Student: The target is an HTH araC/xylS-type domain-containing protein from Hydrocarboniphaga effusa.

Target sequence: MNRLDGDPGASVAASRRASGTSLRMLEARAFIEAHFTHPITPTRIARHVGLATPLLNREFQRAFGESPRQVLMNCRMRAAHDRLADGTPTTEVALQVGYHSDRTFAADYRKWLSAAQ

Starting nanobody: QVQLQESGGGSVQAGGSLTLSCAASGYSVSTLTTGWFRQAPGKENEGVAAIMANSDYTTYADSVKGRFTISRDNAKDTVYLRMNSLKPEDTAIYYCASRLRIGGRPIDFVYWGQGTQVTVSS

Folding the sequences together gives this model.
């Protein structure tokens, strides 16, 4: 893989390093998407992809325009939205998507709905 | 150690389809998280799609959702990227990269292929 910035050897190494970081960011996103019902944290996500937490947070924001917590919230809220549309009671939906508090869930869901408009 | 070889690149007209292959050797492809990446002239490297180790879980960049499909054939140790509804903006060198984790702790090896050119003419 080449970016022609003058030194071809440096350009190949930079491209491979960038690809490794991008692959880790896709893995981090997939980890969130697969485990959003559990109490995962940025530190747990960073460990999953072999990065320090500050580096995960920075590179994840750069790759997706959202923090890992924002992606987690969106996964939970999208799943909750689908389940509520299917008729599942709110109290059951909150637990199913990883909330321990009905009040916190309701507040976050209302906020998510207004932002999605 | 893992070696990756891409194939299936070429030239197509806009709206066309191509399927890229990433053949792995050295480890079962089922144990590798494999991603497709692309780099167009003058642009930064972009992650396109990935399929997770030990599952069929997949993820895609927003720019290709609904048009591209990543899949894995464990019997052939190959990961595929089926690209439909191709646009001139999809023109790039495409390459695969794989990440190997061994044991219960993350052991983090990343391997790269050499790349294959995809050109989409308007």
């Amino acid at each position: 893989m080449n970016r022609l910035d003058g030194d071809p050897g440096a350009s190949v190494a930079a491209s491979r390093r960038a690809s490794g970081t991008s692959l880790r960011m896709l893995e981090a996103r997939a980890f969130i998407e697969a485990h959003f019902t559990h109490p995962i944290t940025p530190t747990r996500i960073a460990r999953h992809v072999g990065l320090a937490t500050p580096l995960l947070n920075r590179e994840f924001q750069r790759a997706f325009g959202e923090s890992p917590r924002q992606v987690l919230m969106n996964c939970r809220m999208r799943a909750a939205h689908d389940r509520l549309a299917d008729g599942t009671p709110t109290t059951e939906v909150a637990l199913q998507v990883g909330y321990h508090s009905d009040r916190t869930f309701a507040a976050d869901y209302r906020k998510w709905l207004s932002a999605a408009q | 150690q893992v070696q990756l070889q891409e194939s299936g690149g070429g030239s197509v007209q806009a709206g066309g389809s191509l399927t890229l292959s990433c053949a792995a050797s050295g480890y079962s492809v089922s144990t590798l998280t494999t991603g497709w990446f692309r780099q167009a002239p003058g642009k930064e490297n972009e992650g396109v799609a990935a399929i997770m180790a030990n599952s069929d879980y997949t993820t895609y960049a927003d720019s290709v959702k609904g048009r591209f499909t990543i899949s894995r054939d464990n019997a052939k140790d190959t990961v595929y990227l089926r690209m439909n509804s191709l646009k001139p903006e999809d023109t790039a060198i495409y390459y695969c990269a794989s990440r190997l984790r061994i044991g219960g702790r993350p052991i983090d090896f990343v391997y790269w292929g050499q790349g294959t050119q995809v050109t989409v003419s308007s």

Tutor: All structures and binding effects discussed here are predicted by computation rather than measured.

Student: What happens when the nanobody's Arg101, in CDR3, goes to Gly?

Tutor: The modelled interaction gets much weaker. Arg101 only grazes the target's His48, yet the mutant has no reliable binding pose. That slight contact doesn't explain so large a loss, though glycine may leave the loop too flexible. The starting design remains the parent.

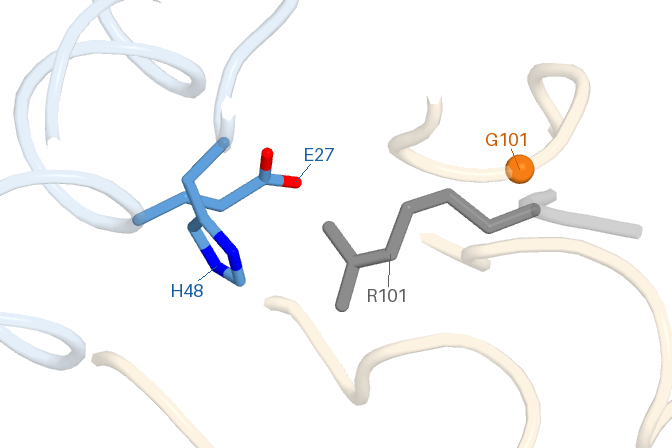
Arg101 to Gly, with the old side chain in gray, the new residue in orange and the target's Glu27 and His48 in blue. Each close-up shows one of several predicted models, with close polar atoms joined by dashes; a bond that most other predictions lack is treated as absent in the text.

Student: And Thr33 to Tyr, in CDR1?

Tutor: That is predicted to destabilize the complex. Thr33 rests against the target's Glu27 and hydrogen-bonds to it, whereas the mutant cannot be placed with confidence. Tyrosine also has a hydroxyl, but carries it on a long ring that probably doesn't fit here.

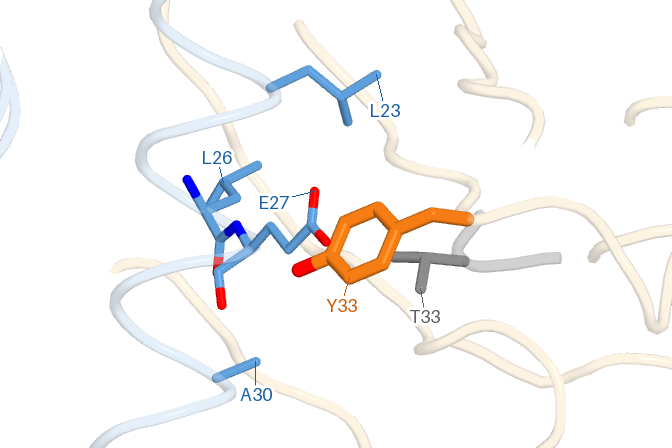
Thr33 to Tyr, with target residues Leu23, Leu26, Glu27 and Ala30.

Student: What about Met52 to Leu, in CDR2?

Tutor: It is expected to enhance affinity, and this mutant becomes the parent. Leucine lies against the target's Glu27 and Ala30, as methionine does, while the pose shifts. A branched, less flexible hydrophobic side chain may settle more easily on this helix surface.

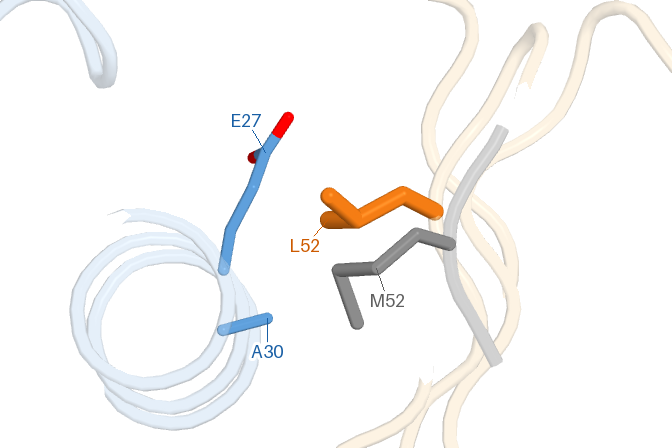
Met52 to Leu, beside the target's Glu27 and Ala30.

Student: How does Arg101 to Gly fare with Leu52 in place?

Tutor: Again it is predicted to be very harmful. In this parent, Arg101 hydrogen-bonds to the backbone of the target's His48, and with glycine no convincing pose emerges. The long side chain plausibly helps tether CDR3.

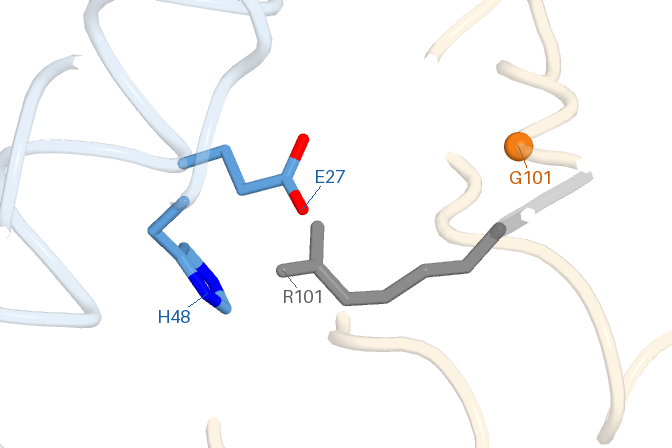
Arg101 to Gly in the Leu52 background, with the target's Glu27 and His48.

Student: Suppose Arg101 to Gly comes with Val110 to Thr, also in CDR3?

Tutor: The pair is expected to reduce affinity sharply. The parent has Arg101's bond to target His48, and Val110 sits against target Gly20; the mutant's placement is uncertain. Threonine makes a nonpolar contact more polar, but the glycine alone could account for the outcome.

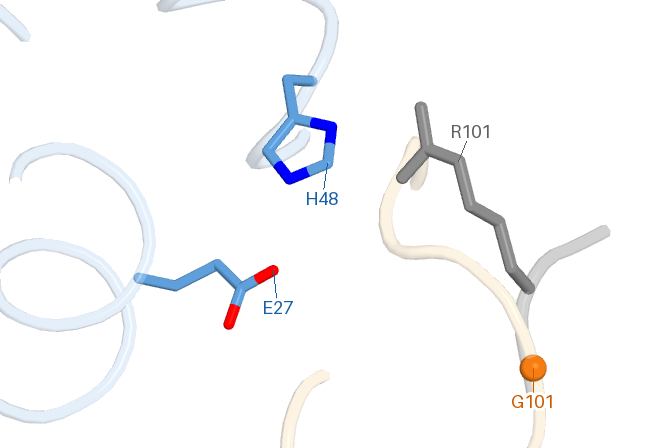
Arg101 to Gly in the double mutant, with the target's Glu27 and His48.

Student: What does Arg105 to Pro do in that loop?

Tutor: It makes the modelled interaction weaker, so arginine stays. Neither residue keeps a consistent contact with the target, so contacts don't explain it. The pose shifts, perhaps because proline restricts the loop's backbone.

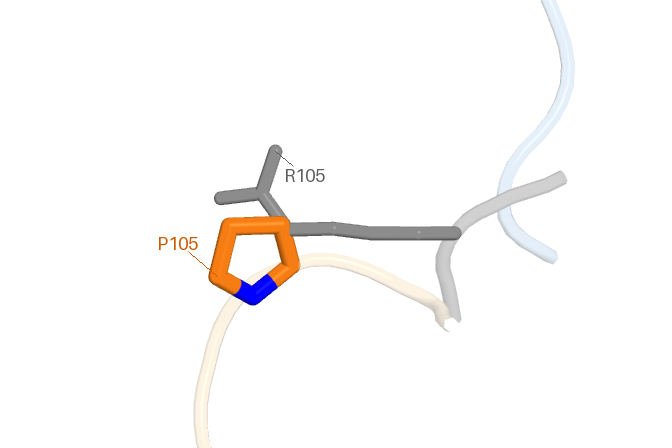
Arg105 to Pro, with the old binder laid onto the new pose and no target residue near enough to draw.

Student: How about Thr34 to Met in CDR1, with Ile107 to Glu in CDR3?

Tutor: Together they are predicted to stabilize the complex, and both are carried forward. Residue 34 only brushes the target's Leu23, before and after. Ile107 has no lasting contact, while Glu107 just reaches the target's Arg24, whose positive charge may favor it. As the pose shifts, the binder's Pro106 and Val110 gain packing against target Val49 and Leu23 respectively, and its Tyr57 loses packing against target Ala30 and Glu33. Neither mutation can be credited alone.

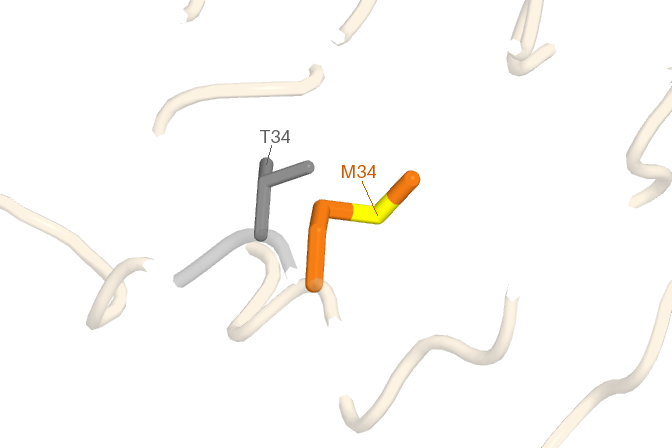
Thr34 to Met, with no target residue close enough to show.

Student: What follows from Thr59 to Ile in CDR2, plus Glu107 to Lys?

Tutor: The modelled interaction gets far weaker, with no dependable pose. In the parent, Thr59 nestles against the target's Leu26 and Ala30 and hydrogen-bonds to its Glu33. Isoleucine lacks the hydroxyl for that bond, and lysine would put a positive charge near the target's Arg24. Either could contribute.

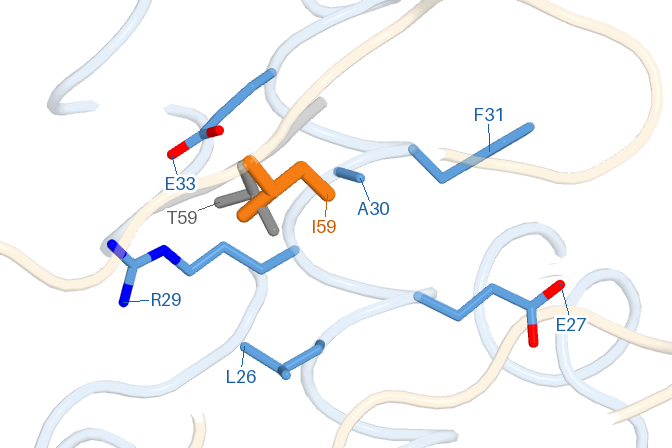
Thr59 to Ile, with the mutant laid onto the parent's pose near target residues including Leu26, Ala30 and Glu33.

Student: And Leu52 to Pro, combined with Arg99 to His in CDR3?

Tutor: They are predicted to destabilize the complex severely. Leu52 covers the target's Glu27 and Ala30. Arg99 forms a salt bridge with that glutamate, hydrogen-bonds to the backbone of target Val49, and leans on target Arg24 despite their like charges. The mutant finds no trustworthy pose. Histidine is shorter and mostly neutral, and proline may distort CDR2, but their effects can't be separated.

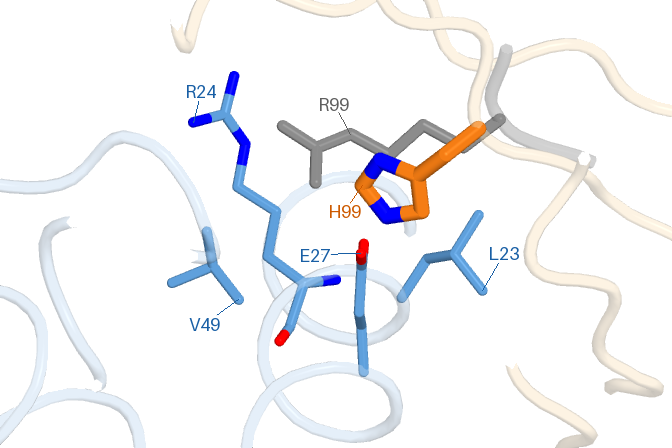
Arg99 to His, with the target's Leu23, Arg24, Glu27 and Val49.

Student: What about Thr31 to Ser in CDR1 and Phe109 to Pro in CDR3?

Tutor: This combination is predicted to be helpful and becomes the parent. Neither position holds a steady contact with the target, before or after. The pose shifts, and the binder's Thr33 gains packing against target Leu23. The benefit may be indirect, through loop shape, and could come from either mutation.

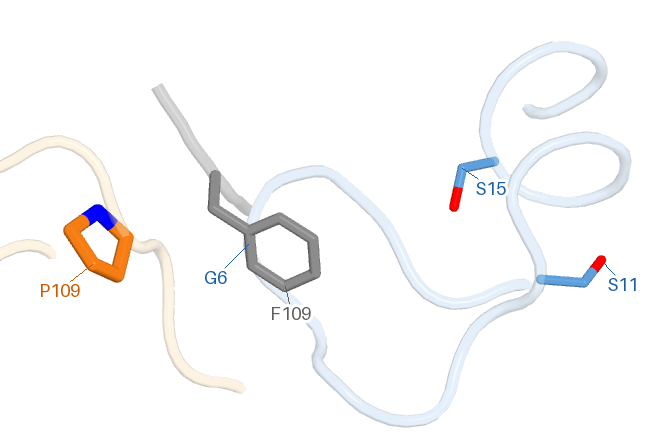
Phe109 to Pro, with the target's Gly6, Ser11 and Ser15.

Student: How do Thr58 to Asn in CDR2 and Pro106 to Gly in CDR3 turn out?

Tutor: They are expected to reduce affinity. Residue 58 skims the target's Ala30 and Glu33 either way. Pro106, however, packs against target Val49, while glycine merely grazes target Arg24. The binder also loses a hydrogen bond from Arg101 to target His48 and Val110's packing against target Leu23, although its Arg99 and Trp112 gain contacts with target Leu23 and Arg16. A looser CDR3 is a plausible cause, but the glycine isn't tested alone.

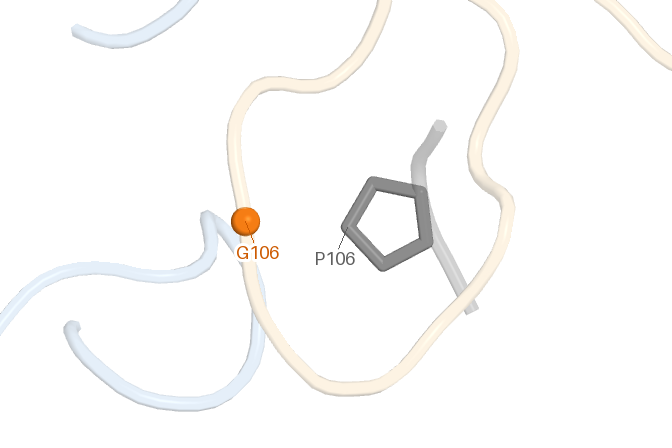
Pro106 to Gly, with the old binder laid onto the new pose and no target residue within drawing range.

Student: What happens with Gly35 to Leu, in CDR1?

Tutor: A much weaker modelled interaction results. Gly35 lightly touches the target's Leu23, and the mutant has no well-defined pose. Pairing leucines might look attractive, but there is probably no room for a bulky side chain.

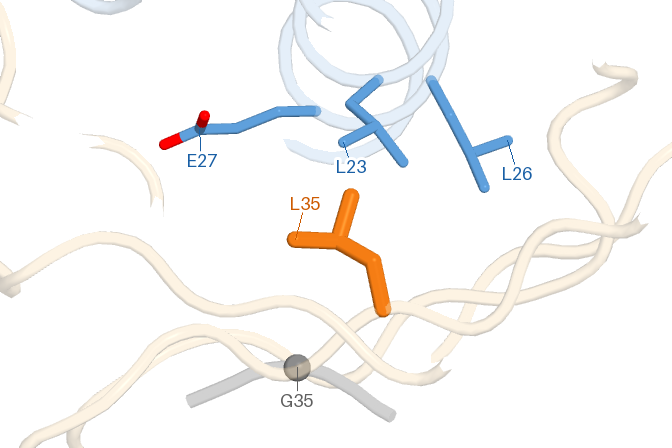
Gly35 to Leu, near the target's Leu23, Leu26 and Glu27.

Student: Suppose Thr59 to Ile is paired with Asp108 to Asn, in CDR3?

Tutor: That mutant is predicted to be very harmful to binding. Ile59 contacts the target's Arg29, Ala30 and Glu33, but gives up threonine's hydrogen bond to Glu33 and its packing against Leu26. Asn108 keeps the backbone hydrogen bond to target Arg24 while removing a negative charge beside it. In the shifted pose, the binder's Tyr57 picks up target Ala30 and Glu33, and its Val110 leaves target Leu23. The lost hydroxyl, the lost charge or both may matter.

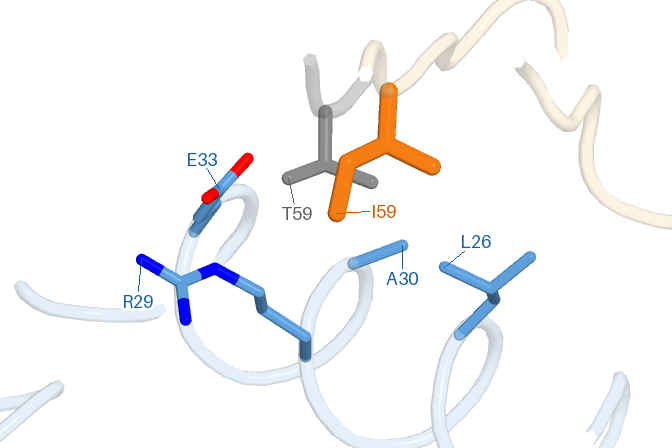
Thr59 to Ile, with the target's Leu26, Arg29, Ala30 and Glu33.

Student: And Thr59 to Tyr, with Ala97 to Leu in CDR3?

Tutor: Expect a large reduction in predicted affinity. Tyr59 spreads over the target's Leu26, Arg29, Ala30 and Phe64 without bonding to Glu33, and residue 97 still only brushes target Leu23. The pose shifts and the binder's Trp112 meets target Arg16, but Arg99 loses its bond to the target's Val49 backbone. Arg101 loses both its bond to the target's His48 backbone and the salt bridge it makes with target Glu27 in this parent. Added bulk seems to displace these polar anchors.

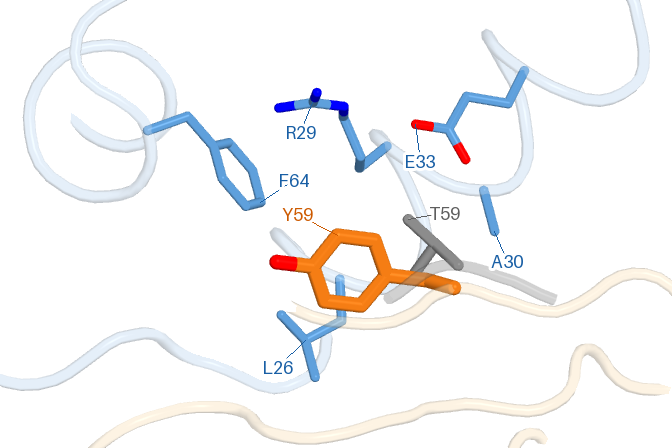
Thr59 to Tyr, among the target's Leu26, Arg29, Ala30, Glu33 and Phe64.

Student: What do Arg99 to Ile and Arg101 to Asn do together?

Tutor: They are predicted to destabilize the complex greatly, leaving no credible pose. Both arginines form salt bridges with the target's Glu27, while Arg99 also holds the target's Val49 backbone and Arg101 grips its His48 through packing and hydrogen bonds. Shorter, neutral side chains presumably supply neither the reach nor the charge.

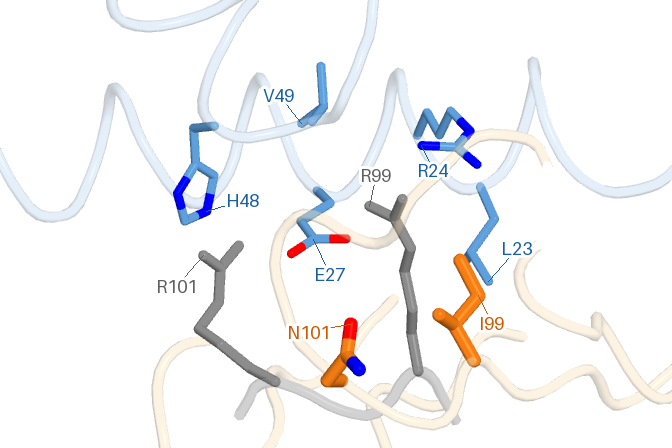
Arg99 to Ile and Arg101 to Asn, with the target's Leu23, Arg24, Glu27, His48 and Val49.

Student: How about Tyr57 to Gln in CDR2, with Asp108 to Glu?

Tutor: The modelled interaction gets weaker, so the parent stands. Tyr57 lies against the target's Ala34 and His35, whereas glutamine keeps only Ala34. Glu108 makes a salt bridge with target Arg24 in place of Asp108's backbone hydrogen bond. The new bridge apparently doesn't make up for what the pair gives away.

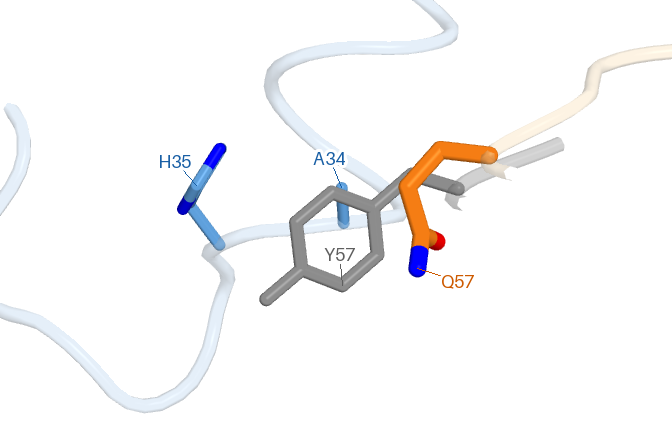
Tyr57 to Gln, beside the target's Ala34 and His35.

Student: Which design comes out best overall?

Tutor: The one carrying Thr31 to Ser, Thr34 to Met, Met52 to Leu, Ile107 to Glu and Phe109 to Pro. Its modelled interaction is much stronger than the starting design's, and its interface is predicted with confidence.

Final nanobody: QVQLQESGGGSVQAGGSLTLSCAASGYSVSSLTMGWFRQAPGKENEGVAAILANSDYTTYADSVKGRFTISRDNAKDTVYLRMNSLKPEDTAIYYCASRLRIGGRPEDPVYWGQGTQVTVSS

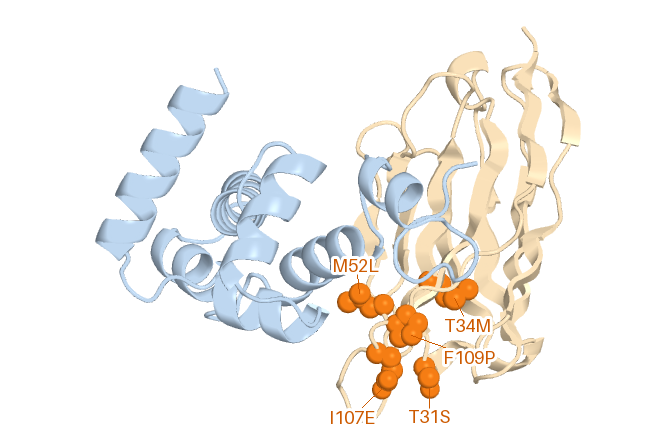
The final complex, with the target in pale blue, the binder in pale orange and side chains that differ from the start as orange spheres.

Student: So what does this target want from a binder?

Tutor: The predictions favor long, positive side chains at binder positions 99 and 101, where arginines reach the target's Glu27, His48 and Val49. They favor small hydroxyl-bearing residues at 33 and 59, where threonines hydrogen-bond to the target's Glu27 and Glu33.

They also favor hydrophobic cover for the target's Leu23, Leu26 and Ala30, supplied by the binder's Phe37, Ala50, Leu52 and Val110. At the edges, Tyr57 meets target His35 and Pro106 meets target Val49, while acidic Glu107 and Asp108 sit near target Arg24. Several of these preferences rest only on paired mutations or modelled contacts, so they are tentative.

The predictions argue against extra bulk at binder positions 33 and 35, shortening the anchoring arginines, and proline at 105. Less certainly, they discourage replacing Thr59 or Pro106, or removing negative charge near the target's Arg24.